# Substitutions in an antibody Fv facing a grapevine UBN2 domain

The surface this binder covers is mostly helical, with nonpolar side chains lying beside acidic and other polar ones. It belongs to a UBN2 domain-containing protein from Vitis vinifera.

Target: MKENETIVEMITRFTDIVNGLKALGKTLKESEKVMKILRSLPSKWHTNVTAIQEAKDLTKLPMEELIGSLMTYEINLTKKL

Starting Fv: VH: QVQLQHSGGGLEQPGGSLRISCAASGFTVSDSSMSWVRQAPGKGLQWVSTIWSSGGSTHYADSVRGRFTVSRDTSKNMVYLQMNSLRVEDTALYYCVKSSLHEDFWGQGTLVTVSS VL: DIQMTQSPATLSVSPGETVTLSCRASQSVLLLLAWYRHKAGQAPMILVSGASIRASGAPARFSGSGYGTEFTLTITSLQSEDFAVYYCLQFATGRPTFGQGTKVEVK

Predicted structure:
């Protein structure tokens, strides 16, 4: 886990891993992908992750909703600076 | 204000080498992912290479891997693309790009021509 | 690499019309899809990032949608500067790829 990694860089690294597993005949369920993303986030994201975990049933969290919220959060951080 | 200024384009022969450069102002090149994108005459846009902000990892399109090297010099605030073993199909207008989720900044491009 | 296929290849329309451009990915790119307008003689301009996030400086008439493998860009009330080539770009992997482009031309 890299502390200065952007959300795009993290998702790219995650996608490359998932594609590598698929090439080896291994696929992940969407919930497993969600959990891998949540566990891969740098510490600066922990407040956002904790709020998601407490407000949502993670077995039902769509990947689109997770990634959309992470992108929005990162954009809002850059605008405040 | 973000600005990207290109230099180093020109004419080369197949098998030759050329380095193109991108001078950045208004931000530090190591704080952003920096990419090279090219457009060959009459063709669409093609991503060439990226150097990531975190860790400086480099990534390349298959068509250039092993021949091109992207790098940056934070002290001069420059991004470079070293192009070796040039081929005619590398002929293109090359853009340096600073990307984020909500905006991009593109240089005006520099022309590289590879012909006998 | 992920192949991006745009349709239609060419679209002939009149100013003021509303158009929808399509982009299909050979495998999921999640939300990591951008749209660009490219006019000859100028650098490409980003319109939408994150599939649906309008980029800074992009006119409000541009909107994007989609997730996974199917994406659209909608342009309402086409302006003269909108007659150009449009590209989608996936940036979900370490090797981003552009679609081949859709040319929007005046009827």
């Amino acid at each position: 886990m890299k502390e200065n990694e952007t959300i795009v860089e993290m998702i790219t690294r995650f996608t490359d891993i998932v594609n590598g597993l698929k090439a080896l005949g291994k696929t992940l369920k969407e919930s497993e992908k969600v959990m891998k993303i949540l566990r891969s986030l740098p510490s600066k994201w922990h407040t956002n992750v904790t709020a998601i975990q407490e407000a949502k049933d993670l077995t039902k969290l769509p990947m689109e909703e997770l990634i959309g919220s992470l992108m929005t959060y990162e954009i809002n951080l850059t605008k405040k600076l | 204000q973000v600005q990207l200024q290109h230099s180093g384009g020109g004419l080369e022969q197949p098998g030759g080498s050329l380095r193109i450069s991108c001078a950045a102002s208004g931000f530090t090149v190591s704080d952003s992912s920096m990419s090279w994108v090219r457009q060959a005459p009459g063709k669409g846009l093609q991503w060439v290479s990226t150097i990531w902000s975190s860790g400086g990892s480099t990534h390349y399109a298959d068509s250039v891997r092993g021949r091109f090297t992207v790098s940056r010099d934070t002290s001069k605030n420059m991004v470079y693309l070293q192009m070796n073993s040039l081929r005619v199909e590398d002929t293109a207008l090359y853009y340096c790009v600073k990307s984020s989720l909500h905006e991009d900044f593109w240089g005006q491009g520099t022309l590289v021509t590879v012909s006998s | 690499d992920i192949q991006m296929t745009q349709s239609p290849a060419t679209l002939s329309v009149s100013p003021g019309e509303t158009v929808t451009l399509s982009c299909r990915a050979s495998q999921s790119v999640l939300l990591l899809l951008a749209w660009y307008r490219h006019k000859a003689g100028q650098a490409p301009m980003i319109l939408v990032s994150g599939a649906s996030i309008r980029a800074s400086g992009a006119p409000a008439r541009f909107s994007g949608s989609g997730y996974g493998t199917e994406f659209t860009l909608t342009i309402t009330s086409l302006q003269s500067e909108d007659f150009a080539v449009y590209y989608c770009l996936q940036f979900a992997t370490g090797r981003p790829t552009f679609g081949q482009g859709t040319k929007v031309e005046v009827k």

All structures and outcomes here come from prediction, with nothing measured. Binder residues are marked HC (heavy chain) or LC (light chain), each chain numbered sequentially.

Initially, the HC's first two loops hydrogen-bond to target E9, its third loop and several LC side chains cover target V8, I11, I67, M71 and I75, and the LC's third loop bonds to target T12, T15 and D16. Each mutant is built on the baseline, the best design so far.

## LC Q to H at position 27, LC I to D at position 53

Carrying LC H27 and D53, the binder is predicted to underperform the baseline. No reliable pose emerges, so the new contacts are unknown. LC Q27 only grazes target N19, but LC I53 rests on target I75, where a charge may be unwelcome.

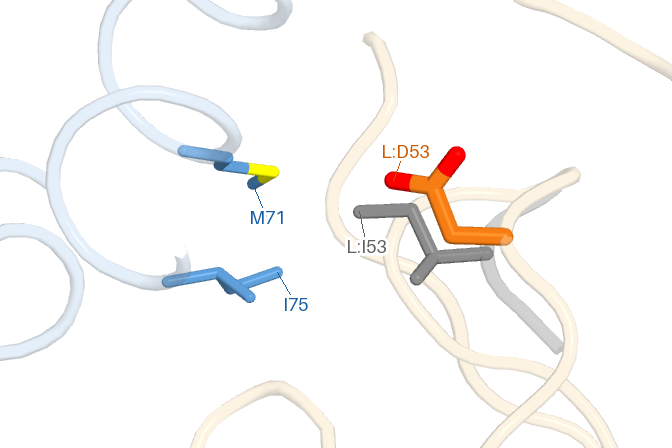
LC I to D at position 53, overlaid on the earlier pose near target M71 and I75, with old side chain gray, new orange and target blue. These views use one predicted model apiece and draw its polar contacts as dashes; the text counts only contacts that most of the models share.

## HC S to V at position 54, LC L to F at position 31

With HC V54 and LC F31, predicted binding goes down, again without a dependable pose. Valine cannot replace the hydroxyl bond from HC S54 to target E9, and phenylalanine may be too bulky where LC L31 meets target E64, I67 and M71.

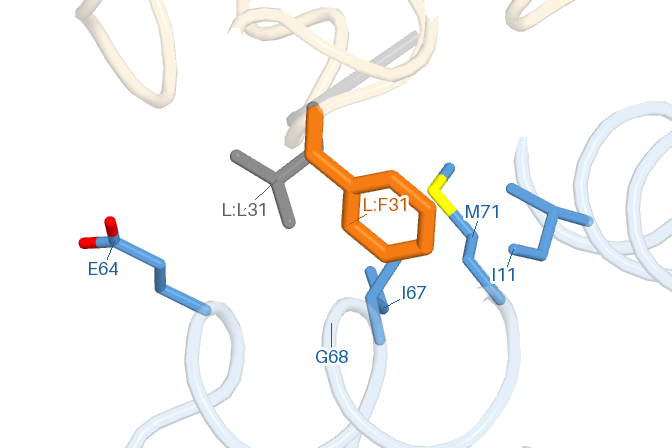
LC L to F at position 31, overlaid on the earlier pose near target E64, I67 and M71.

## HC S to P at position 57, LC L to Y at position 30

Once HC P57 and LC Y30 are introduced, the modelled interaction strengthens, and both enter the baseline. The tyrosine keeps leucine's contact with target I67 and reaches M63 too, while LC Q27 gains a bond to target N19. HC position 57 makes no steady contact either way, so the ring is the likelier contributor.

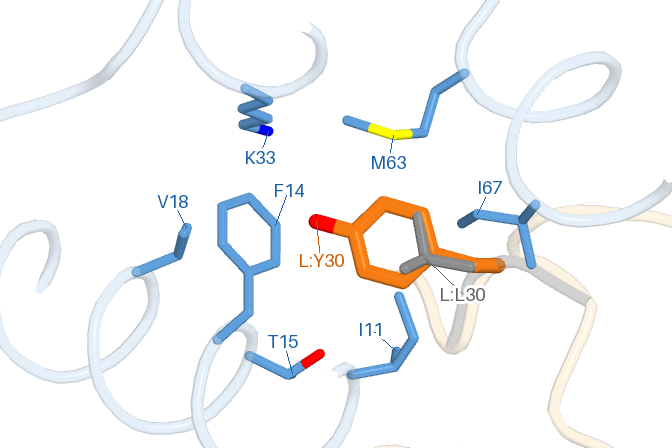
LC L to Y at position 30, near target M63 and I67.

## HC H to P at position 102, LC G to S at position 94

The HC P102, LC S94 mutant is expected to bind more avidly and becomes the baseline. Proline, like histidine, lies against target I75. Serine keeps glycine's backbone bond to target D16 and adds one from its hydroxyl, a natural partner for a carboxylate. LC Y30 also gains contact with target T15.

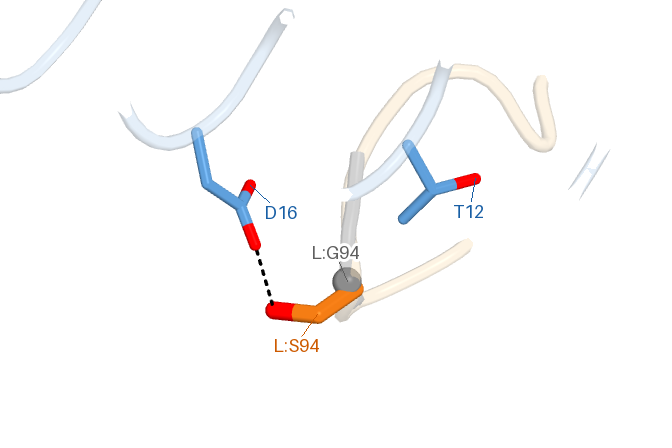
LC G to S at position 94, near target T12 and D16.

## LC R to L at position 95, LC P to W at position 96

For this binder, LC L95 and W96 help predicted binding and are carried forward. Neither position steadily touches the target, before or after, and bonds from HC S53 to target E9 and LC F91 to target T12 disappear. The contacts do not explain the gain.

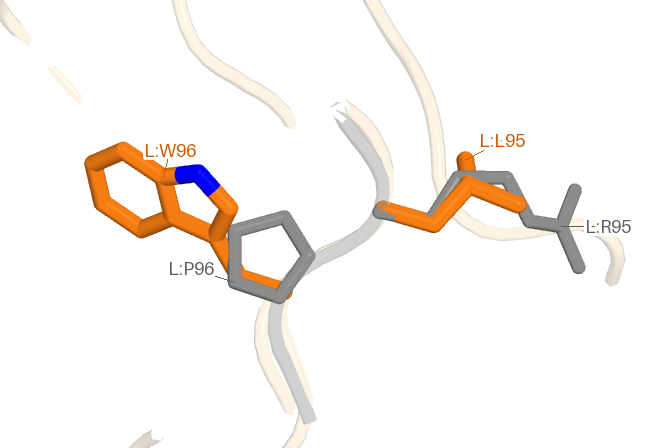
LC R to L at position 95 and P to W at position 96, with no target residue close enough to draw.

## HC L to T at position 101, LC L to Q at position 32

With HC T101 and LC Q32, computed affinity is roughly maintained, so the baseline stands. Threonine trades target M71 and I75 for V8, while glutamine keeps target I11 and M71 but loses V8. Restored bonds from HC S33 and S53 to target E9 may offset the thinner packing.

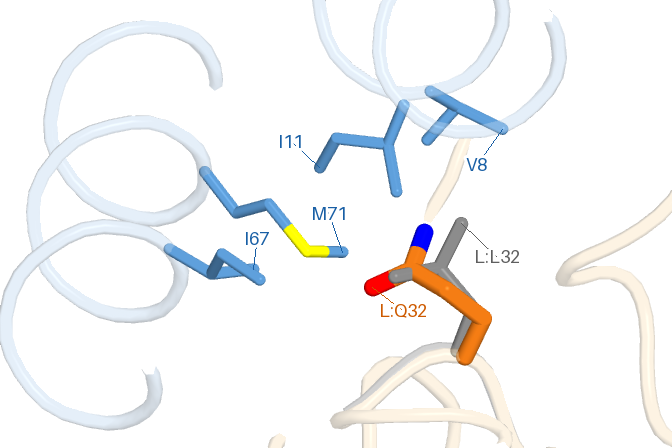
LC L to Q at position 32, near target V8, I11 and M71.

## LC L to I at position 31, LC G to T at position 50

The binder with LC I31 and T50 underperforms the baseline in the model. Isoleucine holds target E64 and I67 but loses M71. Threonine presses on M71, which glycine only brushes, and HC L101 leaves target M71 and I75, suggesting crowding.

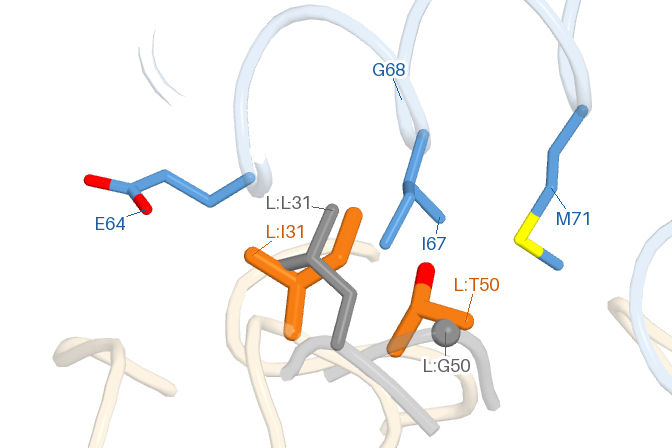
LC L to I at position 31 and G to T at position 50, near target E64, I67 and M71.

## HC S to R at position 54, LC S to A at position 94

With HC R54 and LC A94, expected binding drops. Arginine lies against target N4 instead of bonding to E9, and alanine loses both bonds to target D16. HC S33 and S53 regain target E9, apparently without making up the loss.

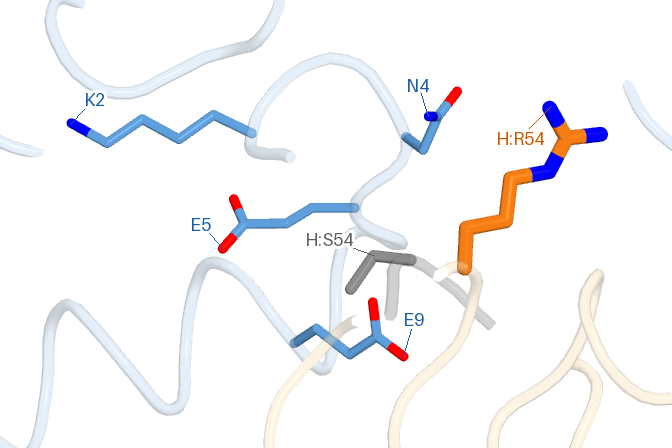
HC S to R at position 54, near target N4 and E9.

## HC S to T at position 53, LC Y to L at position 30

Introducing HC T53 and LC L30 weakens the predicted interaction. Threonine bonds to target E9, which the baseline serine does not, although HC S54 lets go. Leucine keeps only I67 of tyrosine's target partners F14, T15, M63 and I67, probably the greater cost.

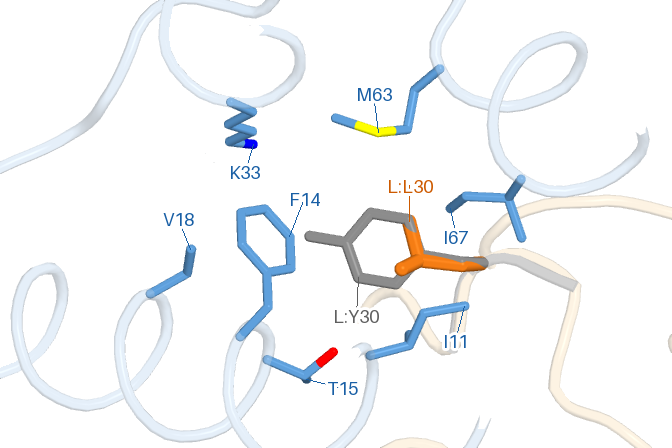
LC Y to L at position 30, near target F14, T15, M63 and I67.

## LC L to T at position 31, LC S to D at position 94

The LC T31, D94 mutant is expected to bind far less avidly. Threonine scarcely reaches leucine's target partners E64, I67 and M71. Aspartate replaces serine's bonds with a negative charge beside target D16, so repulsion likely compounds the lost packing.

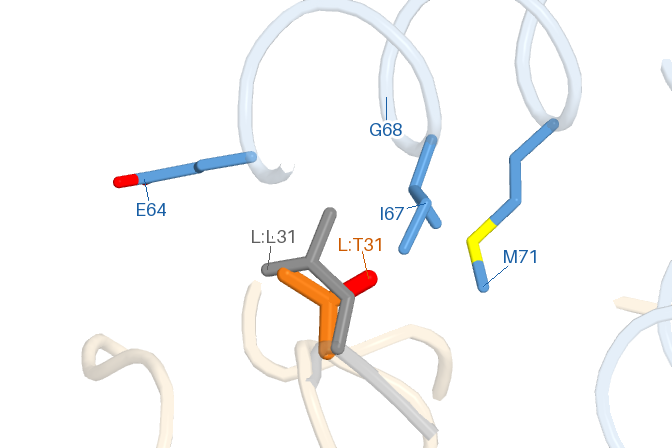
LC L to T at position 31, near target E64, I67 and M71.

## LC Y to I at position 30, LC A to N at position 92

Together, LC I30 and N92 greatly hinder modelled binding. Asparagine adds a side-chain bond to alanine's backbone bond with target T15. Isoleucine, however, retains only target I67, and LC L32 loses target V8. An extra hydrogen bond seems poor compensation for the ring's coverage.

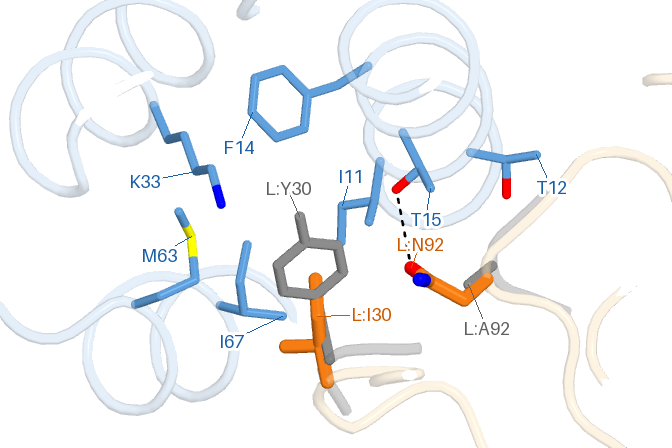
LC Y to I at position 30 and A to N at position 92, near target T15, M63 and I67.

## HC P to A at position 102, LC L to A at position 31

With HC A102 and LC A31, predicted affinity decreases. The HC alanine still touches target I75, but the LC alanine loses target E64 and only skims I67 and M71. A methyl group appears too short to stand in for this leucine.

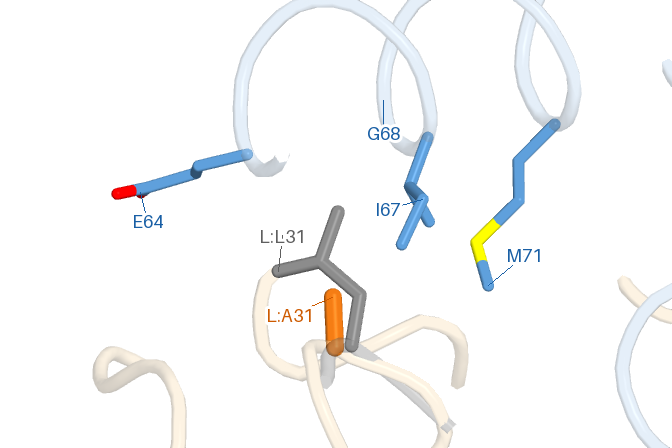
LC L to A at position 31, near target E64, I67 and M71.

## LC Y to W at position 30, LC A to S at position 92

Carrying LC W30 and S92, the binder falls below the baseline in predicted binding. Serine preserves the backbone bond to target T15. Tryptophan keeps target M63 and I67 and bonds to T15, but no longer packs against F14 or T15, so shape may matter more than size.

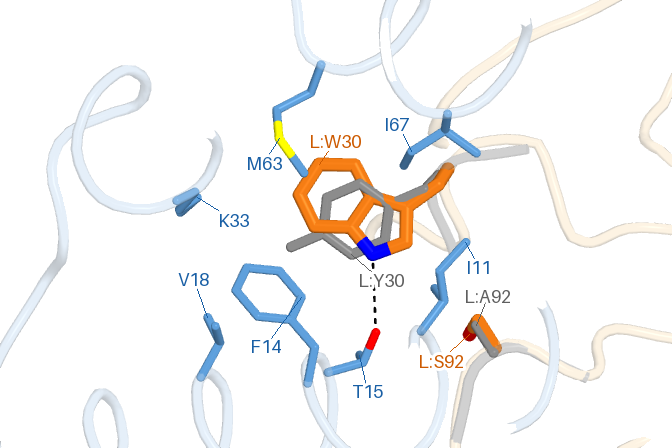
LC Y to W at position 30 and A to S at position 92, near target F14, T15, M63 and I67.

## LC T to N at position 93, LC S to H at position 94

With LC N93 and H94, computed binding stays about level, and the baseline is retained. Asparagine settles against target T15, which threonine only brushes, as LC Y30 loses that contact. Histidine drops the backbone bond to target D16 but keeps a side-chain bond, plausibly serine's useful feature.

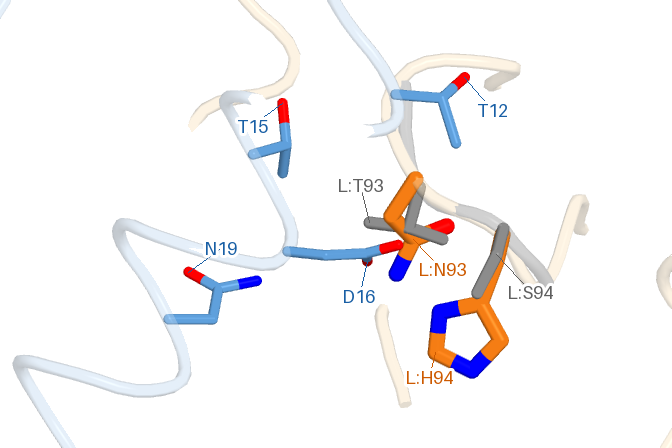
LC T to N at position 93 and S to H at position 94, near target T15 and D16.

## HC G to S at position 55, LC G to Y at position 50

Once HC S55 and LC Y50 are in place, the predicted interaction weakens sharply. HC position 55 still makes no steady contact. Tyrosine, unlike glycine, covers target V8, M71 and I75, but HC L101 loses the latter two. As with threonine here, added bulk seems to displace a neighbor.

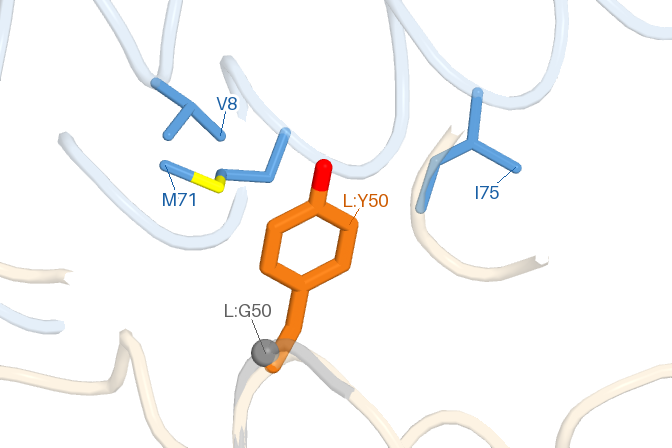
LC G to Y at position 50, near target V8, M71 and I75.

## HC G to D at position 55, LC S to M at position 94

The HC D55, LC M94 mutant is predicted to bind less avidly. Aspartate finds no steady partner, and bonding to target E9 shifts from HC S54 to S33 and S53. Methionine touches target D16 without either of serine's bonds, a plausible cost.

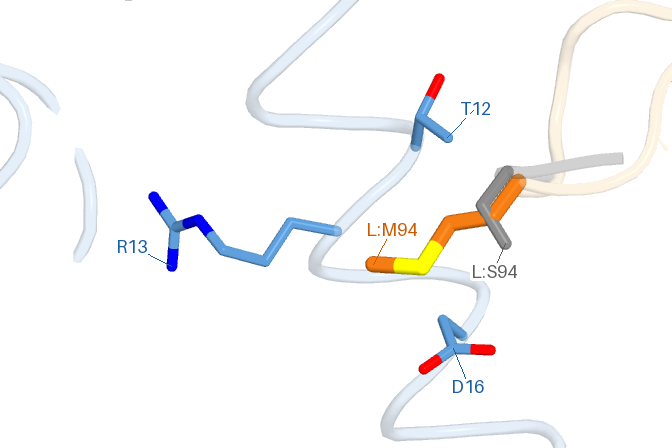
LC S to M at position 94, near target T12, R13 and D16.

## The final design and what the target favors

The best design combines HC P57 and P102 with LC Y30, S94, L95 and W96. It is predicted to bind far better than the start, with moderate confidence in its interface.

Final Fv: VH: QVQLQHSGGGLEQPGGSLRISCAASGFTVSDSSMSWVRQAPGKGLQWVSTIWSSGGPTHYADSVRGRFTVSRDTSKNMVYLQMNSLRVEDTALYYCVKSSLPEDFWGQGTLVTVSS VL: DIQMTQSPATLSVSPGETVTLSCRASQSVYLLLAWYRHKAGQAPMILVSGASIRASGAPARFSGSGYGTEFTLTITSLQSEDFAVYYCLQFATSLWTFGQGTKVEVK

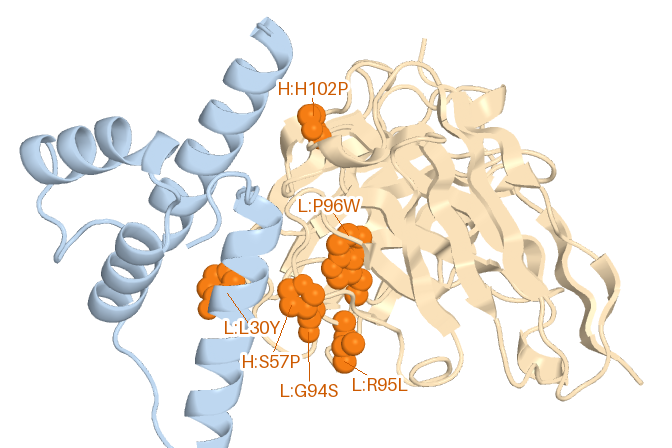
The final complex, with target pale blue, binder pale orange and changed side chains as orange spheres.

Because substitutions come in pairs, individual roles remain inferences. The predictions favor tyrosine at LC 30, spanning target F14, T15, M63 and I67, and leucine at LC 31, against target E64, I67 and M71. HC W52, L101 and P102 and LC L32, I53 and F91 extend the nonpolar cover, though polar replacements at HC 101 and LC 32 are tolerated together. The acidic sites favor hydrogen-bond donors: serine at HC 54 for target E9, and serine or perhaps histidine at LC 94 for target D16.

The predictions discourage bulk at LC 50, other shapes at LC 30 and 31, and acidic or nonpolar replacements for LC S94. Extra bonds to target E9 recur in poorer mutants, so they appear insufficient to rescue losses elsewhere.